# Shaping a minibinder against a Halobacteriales death domain-containing protein

The target was a death domain-containing protein from Halobacteriales, possibly a single domain of it. Its binding site combined a glycine-rich loop, strands bearing tyrosines and other hydrophobic residues, and several charged side chains.

Target sequence: METLDLPTSETVTPEDVFHYEEYPYRFRPSDDPDVAFVLSPLYWNGGGMDVPVPSREAFVSEWSDRSRGVLSDSEWEAWVADAREDDRYDDAEIDAIAVELGLDDPGPVERVKRKLGL

The starting design was a helical minibinder of 94 residues: SFYAFVYRHLEEFAAELVRAILELDPGERRRVRRLYRKLEKYPDDLLFRMRVLVKFIIDLVEENPELRALLRRYVERHPRVRGFFERILRRIRR

Structure prediction before any mutation:
């Protein structure tokens, strides 16, 4: 499987990140005959949990309004900003996700300006 | 759903680990308390709760290699979740 069609009518490759259940995921193919594909959350070292999906029908059936599909860079920046205020995630996890998403890290001066509202 | 089925097995196995680790090191009670508080705080976020349980299992077994036998035996007893749990085992072996 080289692509996955999301219920949003978007098509992703295994290298593309999408918003699934309020979190950044990729998919990857599976060699298991009982698994259509695997959903992999972006955080690799902190207890990330691959989700085996038994069929495309199950994927579509489980798709909810907690999932937005493919996001723009600015939408991912907003997600990261919101996630830093969310006590489900620690800063190390969100820092790793931001790096993986390729988002610019503000320099030390810019971080101070943002905290001060300048 | 399949996610709920896997979650129940993760929760059950985590409970087995809790019993075992508290016999080995009663000081681990604080970590156990933190686990259950976190799981209770977000009852509607199933995938987050699964991630929390997986991290707890991996960390505990990596720190206490004698607990790997419990994971292996759990997998042998529950073939329908074997594929998922064997992914956890591979992460620990690395």
């Amino acid at each position: 499987m080289e692509t996955l069609d999301l219920p949003t009518s978007e098509t992703v490759t295994p290298e593309d990140v999408f918003h699934y259940e309020e979190y950044p995921y990729r998919f990857r193919p599976s060699d298991d005959p009982d698994v259509a594909f695997v959903l992999s959350p972006l955080y690799w070292n902190g207890g990330g949990m691959d989700v085996p999906v038994p069929s495309r029908e199950a994927f579509v059936s489980e798709w909810s309004d907690r999932s937005r599909g493919v996001l723009s860079d600015s939408e991912w920046e907003a997600w990261v900003a919101d996630a830093r205020e969310d006590d489900r995630y620690d800063d190390a996890e969100i820092d790793a996700i931001a790096v993986e998403l390729g988002l610019d890290d503000p320099g030390p001066v810019e971080r101070v300006k943002r905290k001060l509202g300048l | 759903s399949f996610y709920a089925f896997v979650y129940r097995h993760l929760e059950e196995f985590a409970a087995e680990l809790v019993r075992a680790i508290l016999e080995l090191d009663p000081g681990e009670r604080r970590r156990v308390r933190r686990l259950y508080r976190k799981l209770e705080k977000y009852p509607d976020d199933l995938l987050f709760r699964m991630r929390v349980l997986v991290k707890f299992i991996i960390d505990l077994v990596e720190e206490n290699p004698e607990l790997r036998a419990l994971l292996r035996r759990y997998v042998e007893r529950h073939p329908r979740v074997r594929g998922f749990f064997e992914r956890i085992l591979r992460r620990i072996r690395r």

A script chose the mutations, and each candidate was compared with the parent sequence, meaning the best design up to that point. All structures and binding changes came from computational prediction, and none was measured.

## The central strands and glycine-rich loop

With Arg87Gln, the binder was predicted to outperform the parent sequence. In the binder's fifth helix, Arg87 had sat near the target's Arg28, putting two positive charges together. The neutral glutamine rested against target Met49 and Asp50 and hydrogen-bonded to the Asp50 backbone. Relief of repulsion and the new bond probably both helped, and the mutation was carried forward.

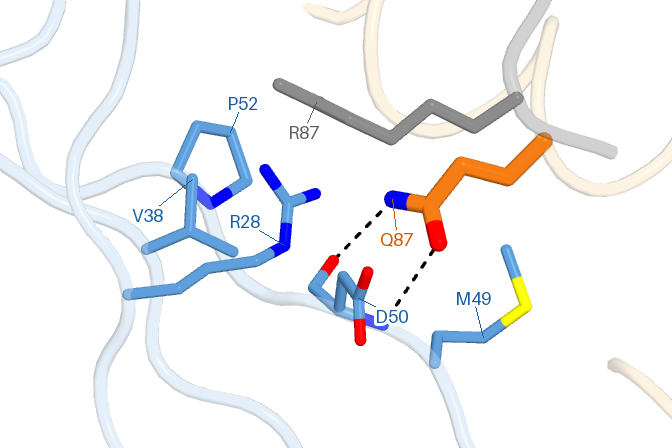
Arg87Gln near target Arg28, Met49 and Asp50, with the old side chain in gray, the new one in orange and target residues in blue. In every panel, a dashed line is a polar contact in that particular model; a bond that most other predictions lack is treated as absent in the text.

For the binder carrying Arg51Tyr, predicted association was on par with the parent sequence. From the third helix, the arginine had lain against target Tyr23, Gly47 and Gly48, whereas the tyrosine met target Trp44. That aromatic contact may have offset those given up. Arg51 was retained.

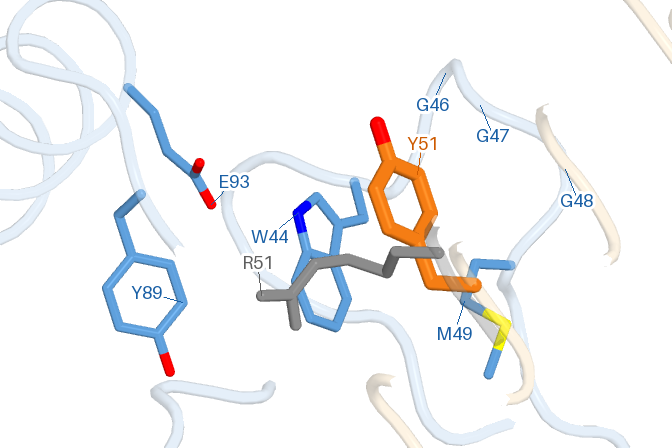
Arg51Tyr with target Trp44 and the loop from Gly46 to Met49.

## The charged rim

Lys41Asn amounted to a neutral mutation for modelled binding. The lysine, in the binder's second helix, had formed a salt bridge with target Asp87, and the shorter asparagine found no lasting partner. The bridge apparently contributed little, as is common when water competes for both charges. The mutation was not kept.

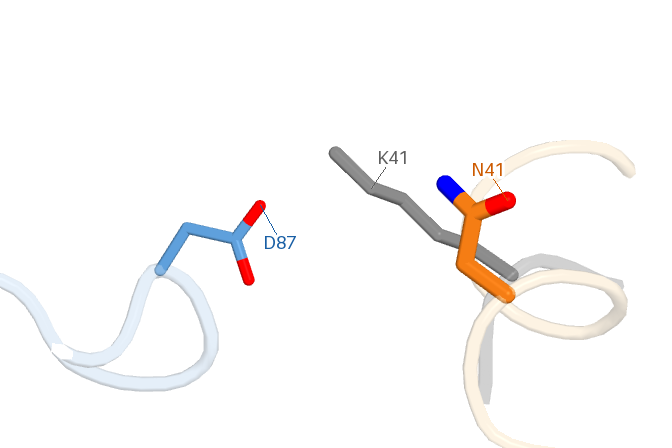
Lys41Asn with target Asp87.

When Ser1Leu was assessed, the binder underperformed the parent sequence in predicted binding. The N-terminal serine had hydrogen-bonded to target Glu62, which leucine could do only through its backbone. Neighboring binder Phe2 also lost its backbone bond to Glu62 and its contact with target Pro52. A small polar residue seemed better suited beside this carboxylate, and Ser1 stayed.

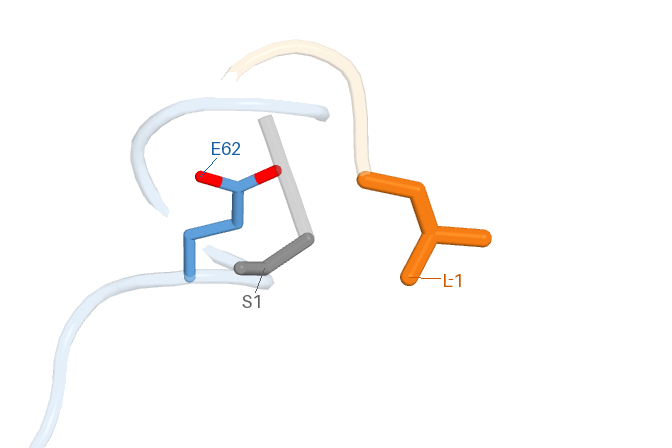
Ser1Leu with target Glu62.

For the binder carrying Asp44Ala, computed association was favored over the parent sequence. The aspartate, in the loop before the binder's third helix, had only grazed target Arg66, while the alanine hydrogen-bonded to it through the backbone. Binder Tyr3 also gained contact with target Glu62. A smaller, uncharged side chain may have let the loop settle more favorably against a largely acidic target. Ala44 was carried forward.

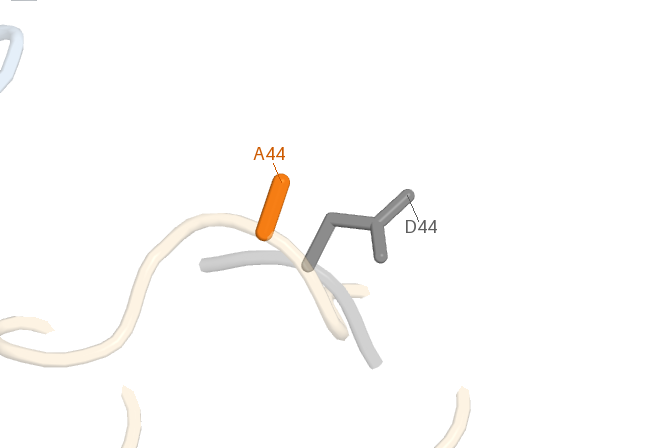
Asp44Ala, with no target residue near enough to be drawn.

## Where the fifth helix meets the target

Arg91Leu was a large downgrade to predicted binding. The binder's arginine had leaned on target Trp44 and hydrogen-bonded to the backbones of Trp44 and Gly48. Leucine, whose side chain cannot donate hydrogen bonds, made no stable contact, and binder Gln87 lost its bond to target Asp50 as well. Arg91 probably fastened this helix to the target loop, and it was retained.

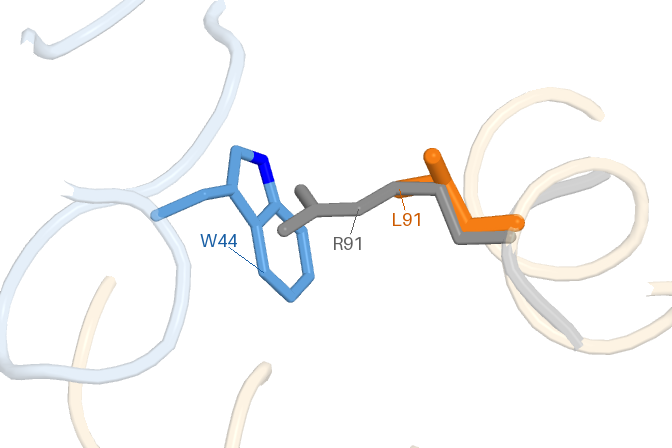
Arg91Leu with target Trp44, the old binder superimposed on the new pose.

With Gln87His, the binder was predicted to fall behind the parent sequence. Histidine touched target Pro52 in place of bonding to the Asp50 backbone, and binder Arg51 lost contact with target Gly47 and Gly48. The rigid ring may have been unable to place a donor where the flexible amide had. Gln87 stayed.

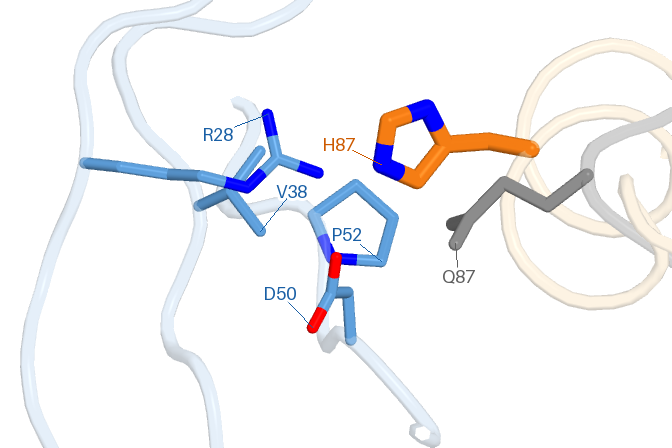
Gln87His with target Arg28, Val38, Asp50 and Pro52, the old binder superimposed on the new pose.

## The third helix and the target's tyrosines

For the binder carrying Arg51Leu, predicted association was strongly disfavored relative to the parent sequence. In that parent, Arg51 had contacted target Tyr23, Gly47 and Gly48 and hydrogen-bonded to Tyr25. The candidate could not be placed reliably on the target, so its own contacts were unknown, though leucine plausibly lacked the reach and polarity for this spot. It was dropped.

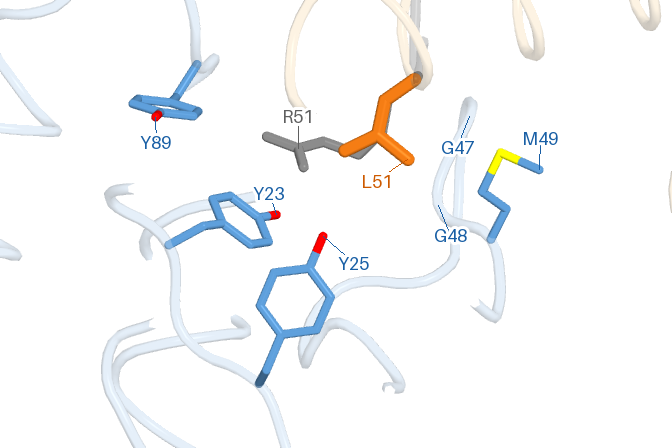
Arg51Leu overlaid on the earlier design's pose, with target Tyr23, Tyr25, Gly47 and Gly48.

Leu46Phe + Leu47His + Phe48His + Met50Phe brought a steep decline in modelled binding. Binder His47 kept contact with target Glu21 and bonded to Tyr25, but gave up leucine's contact with Tyr20. Binder His48 still lay against target Arg88. The new phenylalanines, at positions that had made no steady contact, merely brushed target Arg66 and Met49. Losing hydrophobic surface at 47 and 48 was one possible cause, but the four mutations could not be judged separately. None was kept.

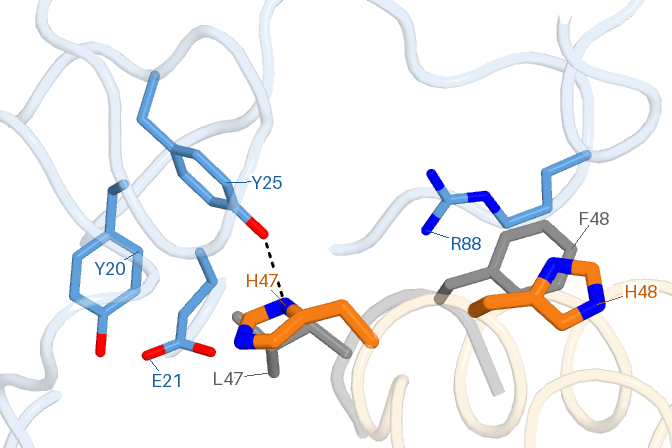
Leu47His + Phe48His with target Tyr20, Glu21, Tyr25 and Arg88.

When Arg51Trp was assessed, the binder was predicted to perform far below the parent sequence. Tryptophan touched target Tyr25, Gly47 and Gly48, but without arginine's Tyr25 hydrogen bond or Tyr23 contact. Binder Lys55 also left target Gly46, and binder Arg91 lost its bond to the Trp44 backbone. Since tyrosine had been tolerated in an earlier parent, the bulkier ring seemed a likelier problem than lost charge alone. Arg51 remained.

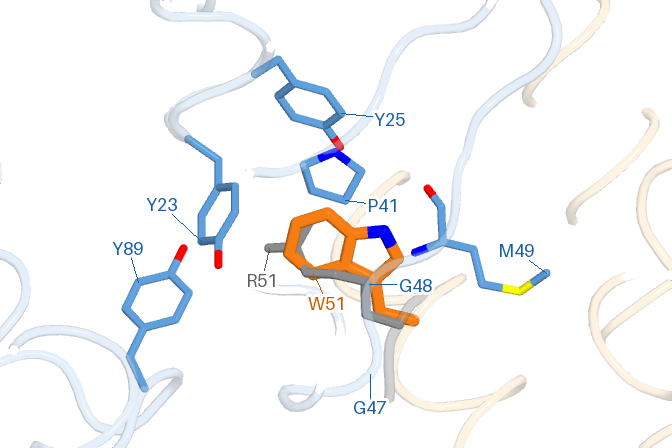
Arg51Trp with target Tyr23, Tyr25, Gly47 and Gly48.

For the binder carrying Tyr3Met + Phe5Leu + Leu47Phe + Phe48Tyr, predicted association was favored over the parent sequence. Binder Phe47 kept leucine's partners, target Tyr20 and Glu21, and Tyr48 stayed against target Arg88, while binder Tyr42 added packing with target Asp87. In the first helix, Met3 held on to target Val51 but lost tyrosine's contacts with Tyr20 and Glu62, including the Tyr20 hydrogen bond. Binder position 5 had no steady partner before or after.

An aromatic ring at 47 may have matched target Tyr20 better, but the contacts did not clearly explain the gain, especially as binder Asp45 lost a salt bridge to target Arg66. All four mutations were carried forward together.

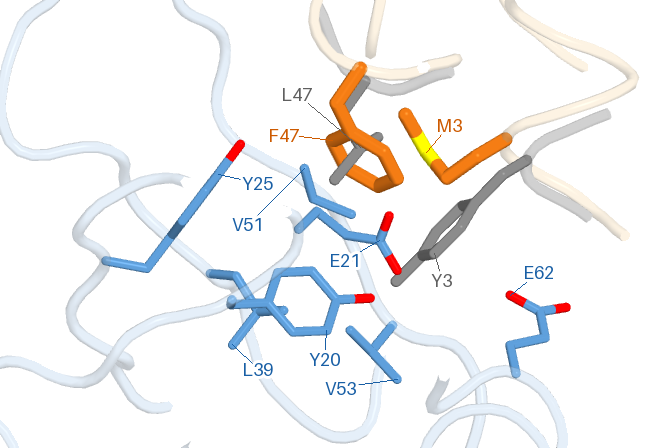
Leu47Phe + Tyr3Met with target Tyr20, Glu21, Val51 and Glu62.

## Along the target loop and its flanks

Ser1Gln + Lys41Met + Gln87Leu + Ile88Leu was a downgrade to computed binding. Binder Gln1 still touched target Glu62, but Met41 could not keep the salt bridge to target Asp87. Binder Leu87 lay against target Val38, Asp50 and Pro52 without the backbone hydrogen bond, and Leu88 gave up target Met49 for a glancing contact with Trp44. The whole binder shifted, which made the cause hard to assign. The set was discarded.

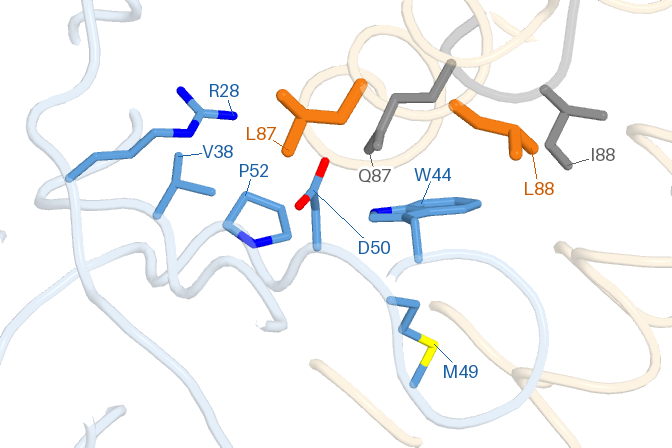
Gln87Leu + Ile88Leu with target Val38, Trp44, Met49, Asp50 and Pro52.

With Lys55Ser, the binder was expected to underperform the parent sequence. The lysine had reached from the third helix to target Gly46, whereas serine only skimmed Gly46 and Gly47. Glycines leave their backbone open to close packing, and serine was probably too short to use it. Lys55 stayed.

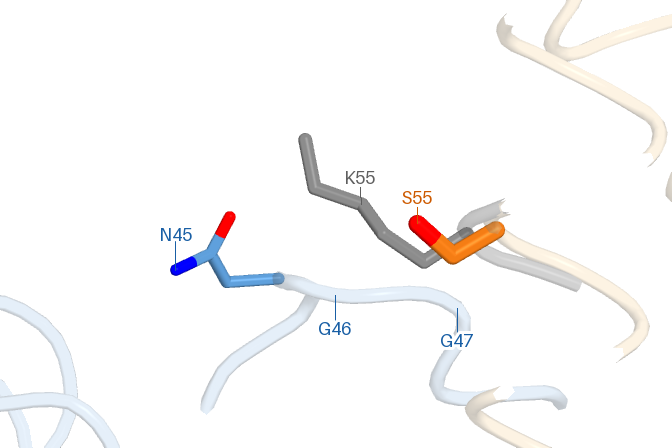
Lys55Ser with target Asn45, Gly46 and Gly47.

For the binder carrying Gln87Lys, modelled association was heavily disfavored relative to the parent sequence. Lysine still touched target Asp50, but it lost the backbone hydrogen bond and returned a positive charge to the neighborhood of target Arg28. This echoed the starting arginine and supported repulsion as part of the explanation. A restored salt bridge between binder Asp45 and target Arg66 did not compensate, and Gln87 was retained.

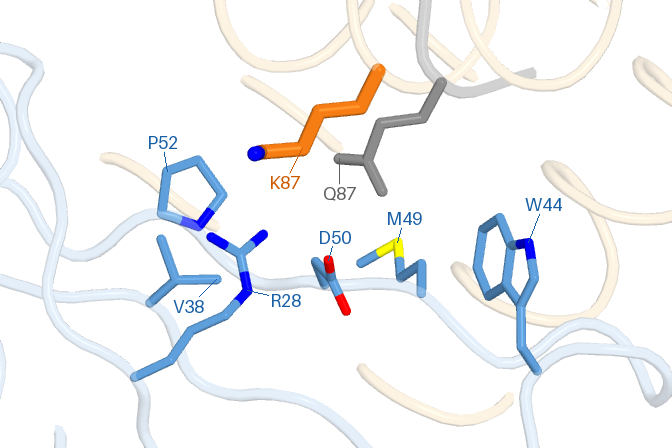
Gln87Lys with target Arg28, Met49 and Asp50.

Phe2Glu + Met3Ile + Lys55Leu + Arg91Val amounted to a large downgrade in predicted binding. Binder Glu2 lost phenylalanine's contact with target Pro52, and Ile3 scarcely reached target Val51, although Leu55 covered target Gly46 and Gly47. Binder Val91 touched target Trp44 but could not bond to the loop backbone. That loss recalled Arg91Leu, though the looser first helix may also have mattered. None of the mutations was kept.

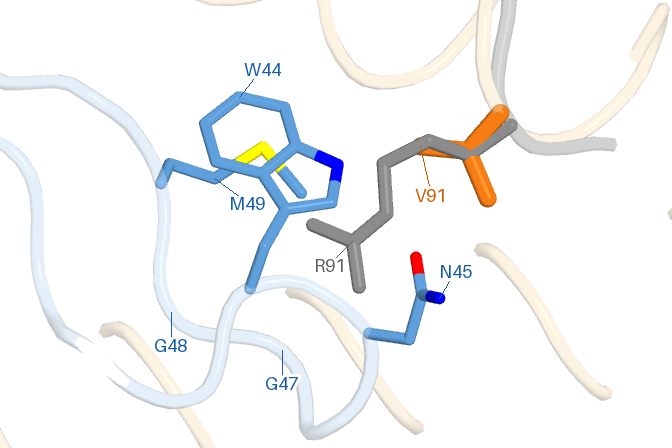
Arg91Val with target Trp44, Asn45 and Gly48.

When Ala44Tyr + Arg51Gln + Lys55Tyr + Gln87Leu was assessed, the binder was predicted to fall far short of the parent sequence. Binder Ala44 had been only lightly touching target Arg66, but Arg51, Lys55 and Gln87 had together covered the target from Gly46 to Asp50. No dependable arrangement of the complex emerged, so the damage could not be traced, although replacing three residues along one stretch was a plausible cause. The parent sequence stood.

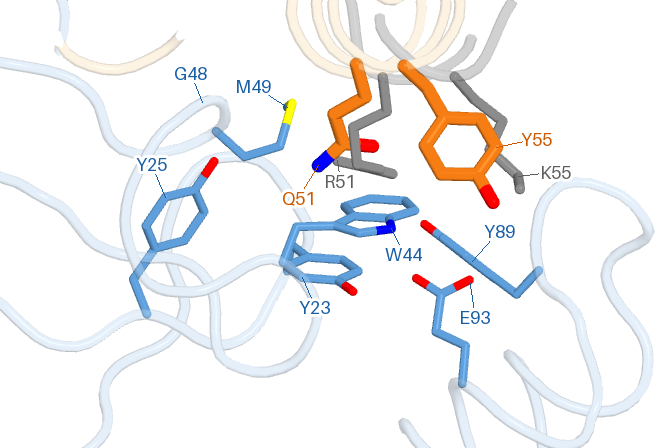
Arg51Gln + Lys55Tyr with target Tyr23, Tyr25, Trp44 and Met49.

## The whole interface

The best design carried Tyr3Met + Phe5Leu + Asp44Ala + Leu47Phe + Phe48Tyr + Arg87Gln. It was predicted to bind far better than the starting design, and its interface was modelled with confidence.

Final sequence: SFMALVYRHLEEFAAELVRAILELDPGERRRVRRLYRKLEKYPADLFYRMRVLVKFIIDLVEENPELRALLRRYVERHPRVRGFFEQILRRIRR

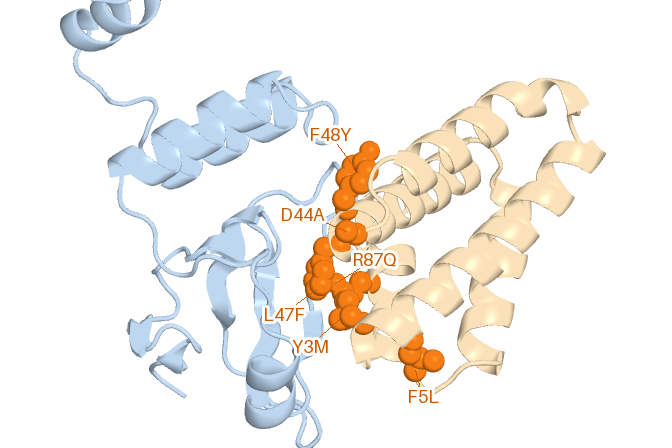
The final complex, with the target in pale blue, the binder in pale orange and side chains that differ from the start as orange spheres.

The predictions favored a binder that held the target's Trp44 to Asp50 loop with long side chains, largely through its backbone. On the binder, that meant arginine at 91 to bond to target Trp44 and Gly48, neutral glutamine at 87 to bond to Asp50, and lysine's reach at 55 to meet Gly46. Binder Arg51 spanned target Tyr23 and the glycines, and tyrosine was the only tolerated replacement among those tried. Binder Val54, Phe84 and Ile88 gave target Met49 hydrophobic neighbors.

Around this center, the predictions favored serine at binder position 1 and alanine at 44. Aromatic residues at 47 and 48, facing target Tyr20 and Arg88, were favored as part of a group with Met3 and Leu5, while the salt bridge from binder Lys41 appeared dispensable. The predictions argued against positive charge or histidine at binder position 87, aliphatic residues at 91, leucine or tryptophan at 51, leucine at 1, and a side chain as short as serine at 55.